# Mutations in a minibinder against a DUF192 domain-containing protein

The target was a DUF192 domain-containing protein from the DPANN group.

Target sequence: MKLNLEDKEYELKEVKGLWKVKGLMFSKKKNLIFDLKGRKELIHGLFVFFPLKLYFLDENYNILEKGELKPFGFYLPKVKAKWLVEVS

Starting binder sequence: SEEIRKRLKELASELESLGAEKAERELGDDEEAKKEFYEALAEGIEKIEKNNDVELLERSISVMKQ

Predicted complex (target, then binder):
């Protein structure tokens, strides 16, 4: 799917069937969107070897929070979100 | 070979120790977050060990230390 975030268009692949944010472990760079189901979840960068920009979105794709995830780092969002976008 | 298996176990132990130290330092009293982190770390290490990928464990340790 395509989303515009901060005046940049991203082509995003939806990750389905995952209960945790693991789509980039041992992976090369991909732009992903995850359904957080309105929850506040810790995002970890274990076995991700490149930095990620994070967008936490509501049901209408409005940005609720922005963050950055360093390789092998953590990000604890301050808000509940519907969608998480991870871009690199 | 038995030398590769021994090296993998040494590196896996080091990475788990480094990960535990990082989780305690950065996640503090958030026990659910620490549990999720430990589970993901163990899962990743298991995958690397199954592939006998010594270099990937070494790289992971290097990045974790940064």

All structures and binding outcomes were computed, and none was tested by experiment.

## p.Glu36Asp, p.Ala40Phe and p.Ile45Tyr

In binder helix 2, Ala40 rested on target His44, while Glu36 and Ile45 grazed target Leu42 and Phe47, respectively. The mutant was inferior to the starting design by the score. Phe40 added target Val21 and Lys22, but Asp36 held no steady contact, Tyr45 stayed peripheral, and binder Leu15 lost target Phe47. The added bulk may have shifted the helix.

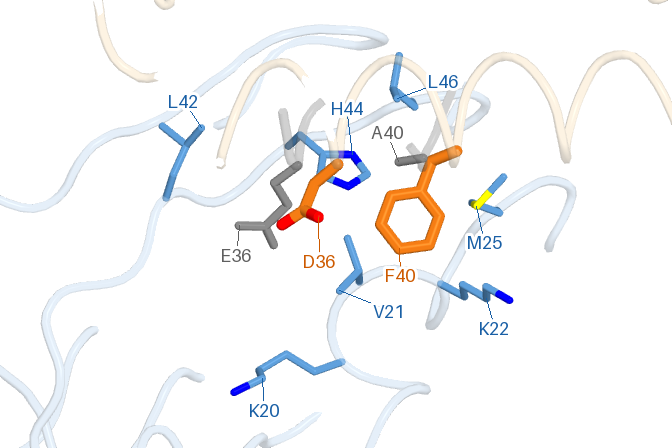
Close-up of p.Ala40Phe and p.Glu36Asp near target Val21, Lys22, Leu42 and His44, with old side chains gray, new ones orange and target residues blue. Dashes in these pictures mark polar contacts in a single prediction; only those that persist from model to model count as bonds in the text.

## p.Leu41Val and p.Ile48Leu

Both helix 2 residues touched target Phe47, with Leu41 also meeting target Leu46 and Ile48 target Phe26. Predicted affinity decreased. Neither replacement reached Phe47, and binder Leu56 lost Phe26. Although the mutations preserved hydrophobicity, their altered length and branching probably fitted these rings less well.

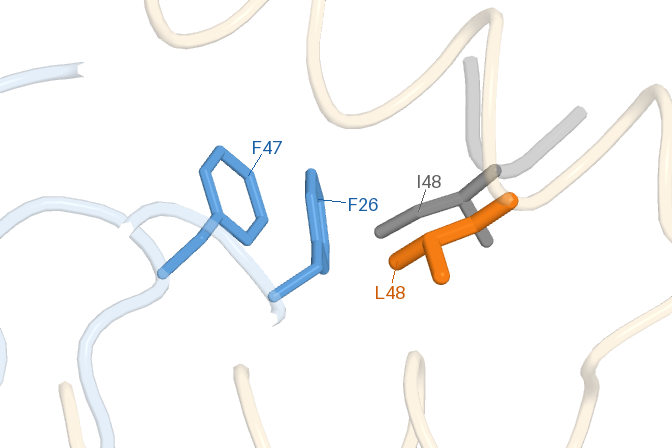
Close-up of p.Ile48Leu with target Phe26 and Phe47.

## p.Glu36Gly and p.Ser60Val

Binder Glu36 skimmed target Leu42, and Ser60, in helix 3, lay against target Phe72. This pair was computed to be highly unfavorable, and no reliable binding mode emerged. Glycine can destabilize a helix, and branched valine may have crowded the space beside Phe72, but the two effects could not be separated.

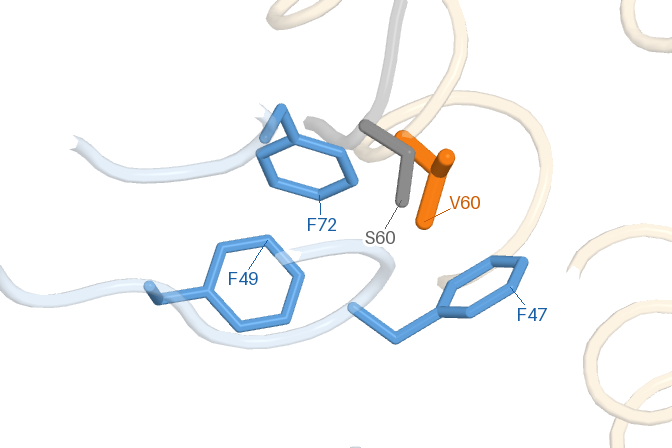
Close-up of p.Ser60Val with target Phe47, Phe49 and Phe72.

## p.Glu39Tyr and p.Ser60Asp

Glu39 in helix 2 formed a salt bridge with target Lys20, and binder Ser60 contacted target Phe72. The result was a much poorer predicted binder that could not be placed with confidence. Tyrosine could not preserve the charge pair, and aspartate would have brought a charge among aromatic rings; either might have been costly.

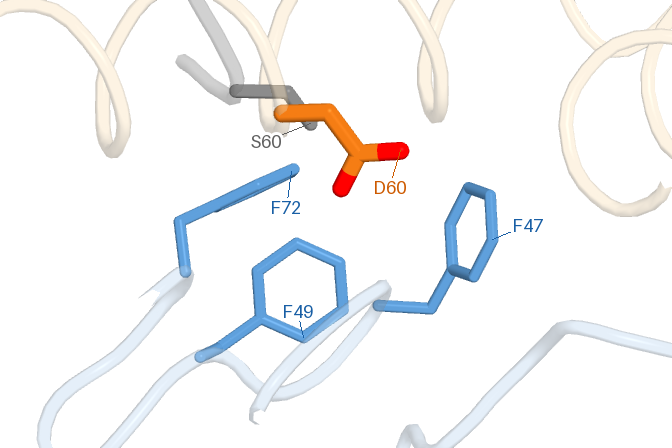
Close-up of p.Ser60Asp with target Phe47, Phe49 and Phe72.

## p.Lys22Arg, p.Asp30Phe and p.Ile45Phe

Binder Lys22, in helix 1, leaned on target Phe74. Asp30, in a binder loop, had no consistent partner, and Ile45 brushed target Phe47. By the score, the mutant was inferior. Arg22 kept Phe74 and hydrogen-bonded to the target Phe72 backbone, Phe30 reached target Leu76, and Phe45 remained marginal. These gains did not explain the decline.

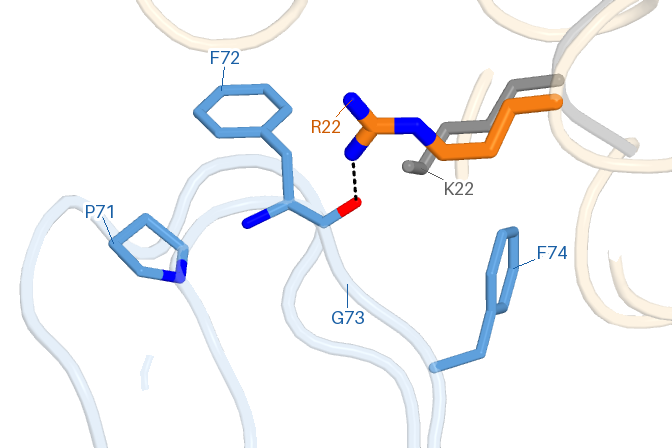
Close-up of p.Lys22Arg with target Phe72 and Phe74.

## p.Leu15Ala, p.Glu36Gln and p.Lys47Gln

Leu15 in helix 1 packed against target Phe47, whereas Glu36 and Lys47 in helix 2 only skirted target Leu42 and Phe26, respectively. The combination lowered predicted affinity. Gln47 settled onto Phe26 and Gln36 still grazed Leu42, but Ala15 no longer held the target. Reduced hydrophobic cover over Phe47 was a plausible cause.

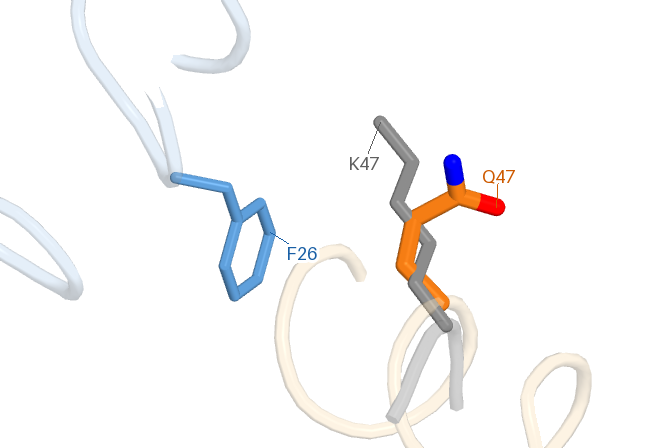
Close-up of p.Lys47Gln with target Phe26.

## p.Glu2Pro, p.Phe37Trp and p.Val63Gln

Glu2, at the start of helix 1, had no lasting target contact. Phe37 in helix 2 met target Leu46 and Phe74, and Val63 in helix 3 met target Phe49, Pro71 and Phe72. Predicted affinity increased, and this mutant replaced the starting design as the running best.

Trp37 retained the old partners and added target His44 and Phe72. Gln63 kept Pro71 and Phe72, while Pro2 stayed off the interface. The broader indole ring probably filled the space between these target loop residues more fully, although its contribution was not isolated.

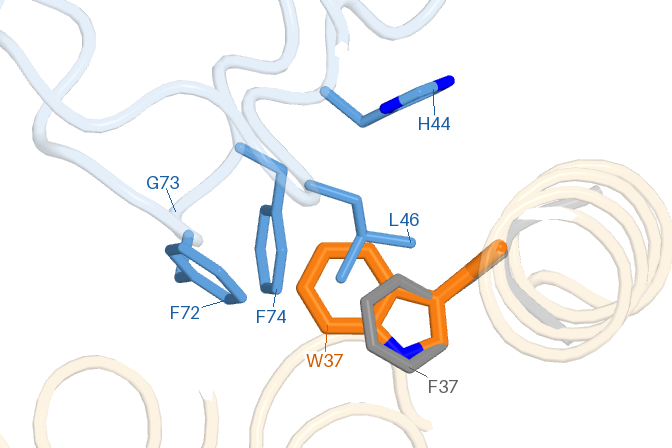
Close-up of p.Phe37Trp with target His44, Leu46, Phe72 and Phe74.

## p.Leu15Ile and p.Leu27Lys

These helix 1 leucines contacted target Phe47 and Phe74, respectively. The mutant was far inferior to the running best by the score, and its position on the target was uncertain. Branching near the backbone may have suited position 15 poorly, while lysine introduced a charge beside a nonpolar surface.

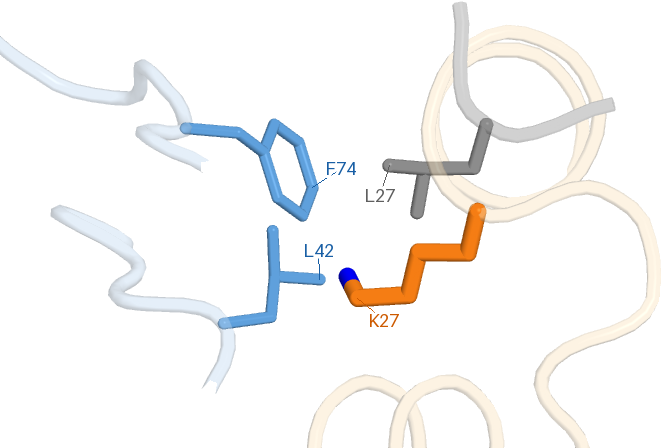
Close-up of p.Leu27Lys with target Leu42 and Phe74.

## p.Glu26Met and p.Ser60Tyr

Glu26 in helix 1 lay along target Phe74, and binder Ser60 now sat against target Phe47 and Phe72. Predicted affinity fell sharply, with no dependable model of the complex. Tyrosine may have been too large for the space serine occupied, though an effect of Met26 could not be excluded.

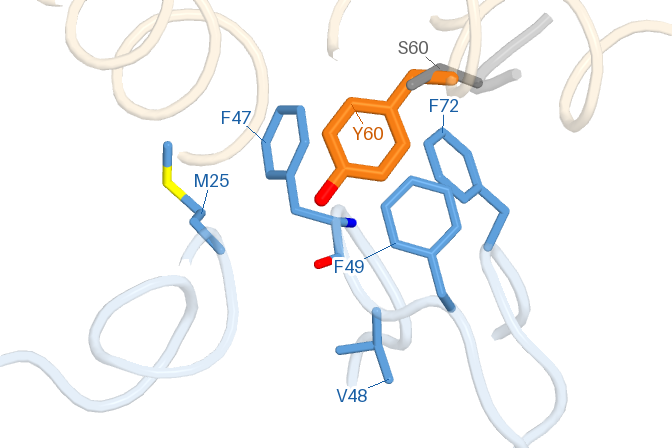
Close-up of p.Ser60Tyr with target Phe47, Phe49 and Phe72.

## p.Ala40Ser and p.Ile45Val

In helix 2, Ala40 abutted target His44 and Ile45 lightly touched target Phe47. The score was essentially unchanged, and neither mutation was kept. Ser40 made glancing contacts with target Met25, His44, Leu46 and Phe47, Val45 remained peripheral, and binder Glu43 stopped packing against target Lys22. Small side chains appeared to be tolerated at both positions.

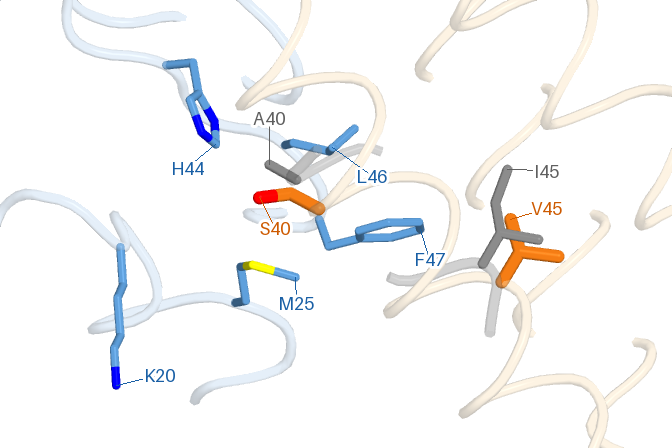
Close-up of p.Ala40Ser and p.Ile45Val with target Met25, His44, Leu46 and Phe47.

## p.Glu26Asp and p.Leu27Lys

These helix 1 neighbors both rested on target Phe74. The mutations were computed to be unfavorable. Both replacements still met Phe74, and Lys27 also reached target Leu42, so lost contacts were not the explanation. A charge at this hydrophobic site may have been costly. Because Lys27 allowed a defined complex here, p.Leu15Ile probably contributed to the earlier, larger decline.

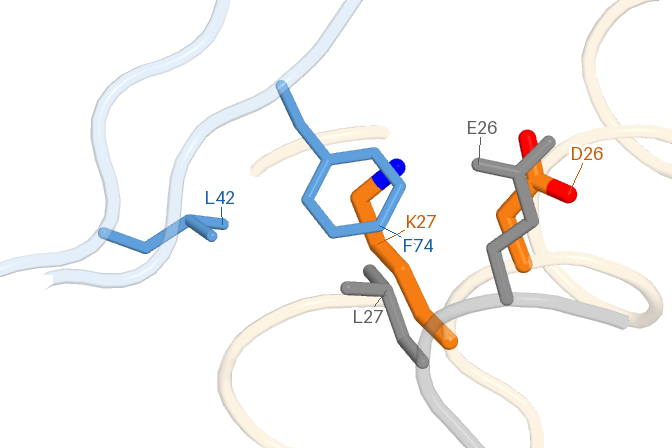
Close-up of p.Leu27Lys and p.Glu26Asp with target Leu42 and Phe74.

## p.Leu27Phe and p.Leu41Ile

Binder Leu27 touched target Phe74, and binder Leu41 spanned target Leu46 and Phe47. Predicted affinity stayed about level, leaving the running best in place. Phe27 added target Leu42, binder Lys22 hydrogen-bonded to the target Phe72 backbone, and binder Met64 gained Leu46. However, Ile41 lost Phe47, as valine had, and binder Trp37 lost Phe74. Gains and losses may have canceled.

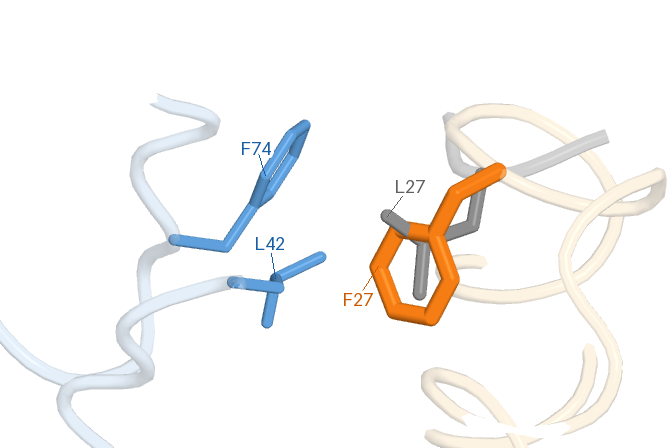
Close-up of p.Leu27Phe with target Leu42 and Phe74.

## p.Leu27Met and p.Ser60Tyr

Leu27 in helix 1 bordered target Phe74, while Ser60 in helix 3 adjoined target Phe47 and Phe72. This was a far poorer predicted binder, without a trustworthy docked structure. Tyr60 had now given the same result alongside different mutations, strengthening the inference that its ring did not fit.

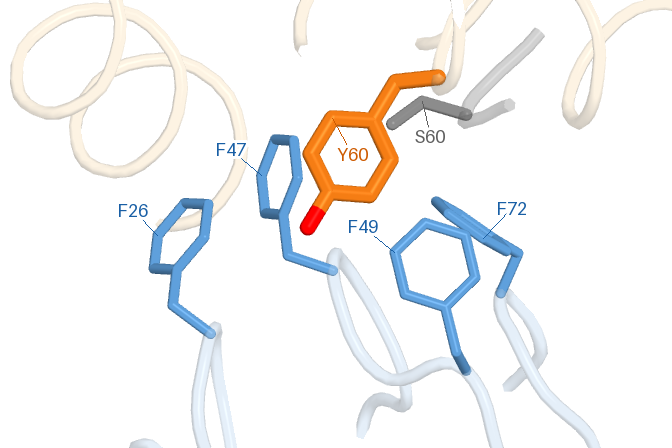
Close-up of p.Ser60Tyr with target Phe26, Phe47, Phe49 and Phe72.

## p.Trp37Asn, p.Glu43Trp and p.Gln63Ile

Binder Trp37 contacted target His44, Leu46, Phe72 and Phe74. Glu43 in helix 2 packed against target Lys22 and formed a salt bridge with it, and binder Gln63 touched target Pro71 and Phe72. A large decrease in predicted affinity followed.

Asn37 retained only Phe74. Trp43 spread over target Lys22, Met25 and Phe26 without the salt bridge, and Ile63 exchanged Pro71 for target Phe49. Binder Ala33 also lost target Leu42, and binder Ser60 lost target Phe47. Replacing the indole at position 37 with a small polar group was the likeliest cause.

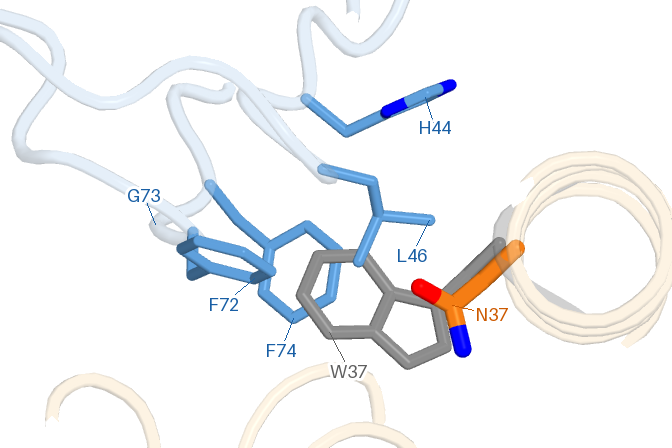
Close-up of p.Trp37Asn with target His44, Leu46, Phe72 and Phe74.

## p.Leu27Asn and p.Ser60Trp

Binder Leu27 lay on target Phe74, and binder Ser60 on target Phe47 and Phe72. The pair was computed to be strongly unfavorable and yielded no credible binding orientation. Tryptophan probably overfilled position 60, and asparagine would have offered Phe74 little nonpolar surface.

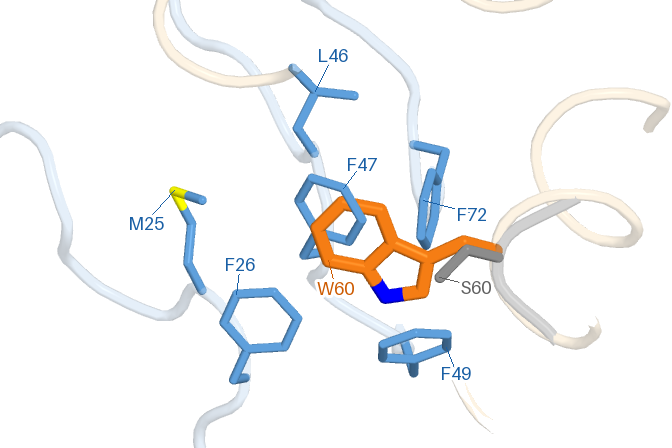
Close-up of p.Ser60Trp, overlaid on the earlier design's pose, with target Phe47, Phe49 and Phe72.

## p.Leu27Met and p.Glu43Tyr

Binder Leu27 met target Phe74, and binder Glu43 made both packing and ionic contacts with target Lys22. The mutant was superior by the score and became the running best.

Met27 reached target Leu42 as well as Phe74, while Tyr43 gave up the salt bridge and packed against Lys22 and target Met25. Flexible methionine and an aromatic ring alongside the lysine chain probably improved nonpolar coverage, although neither was tested alone. The presence of Met27 here further implicated Tyr60 in their earlier pairing.

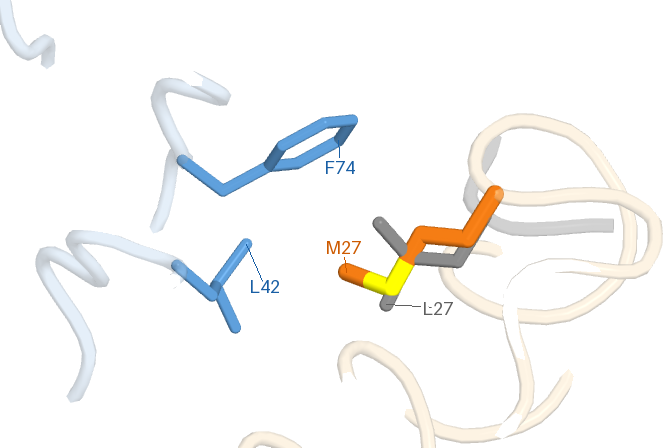
Close-up of p.Leu27Met with target Leu42 and Phe74.

## p.Glu36Ala and p.Lys47Ile

In the running best, Glu36 and Lys47 of helix 2 packed against target Leu42 and Phe26, respectively. There was no appreciable change in predicted affinity, and the mutations were not retained. Ala36 and Ile47 kept the same partners, suggesting that neither contact depended on charge.

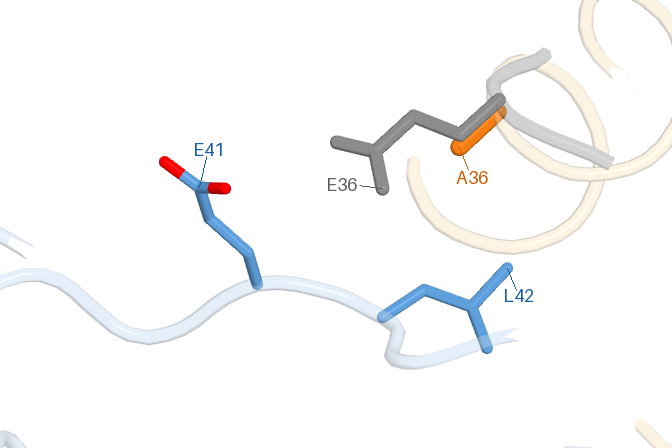
Close-up of p.Glu36Ala with target Glu41 and Leu42.

## The best design and the target's preferences

The best design carried p.Glu2Pro, p.Leu27Met, p.Phe37Trp, p.Glu43Tyr and p.Val63Gln. It was far superior to the starting design by the score, and its interface was modeled with confidence.

Final binder sequence: SPEIRKRLKELASELESLGAEKAEREMGDDEEAKKEWYEALAYGIEKIEKNNDVELLERSISQMKQ

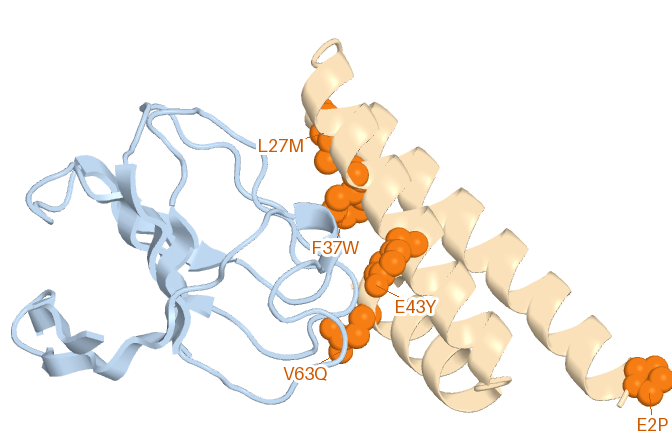
The whole final complex, with the target pale blue, the binder pale orange and side chains differing from the start shown as orange spheres.

The predictions favored well-fitted hydrophobic packing against the target's loops, although every mutation was assessed in combination. On the binder, they favored a large aromatic at position 37, where tryptophan finally covered target His44, Leu46, Gly73 and Phe74. Position 27 suited a nonpolar side chain, preferably methionine, against target Leu42 and Phe74, and position 43 suited tyrosine against target Lys22 and Met25.

Binder Leu15, Leu41 and Ile48 were best preserved around target Phe47, with Ile48 and Leu56 covering target Phe26. Binder Arg59 and Gln63 lined target Phe49. Position 40 accepted alanine or serine, and positions 36 and 47 tolerated loss of charge.

The predictions argued against lysine or asparagine at binder position 27, a small polar residue at 37, and shortening or rebranching Leu15. Above all, they favored keeping the small Ser60 beside target Phe47 and Phe72, since every mutant with a larger or charged residue there was a much poorer predicted binder.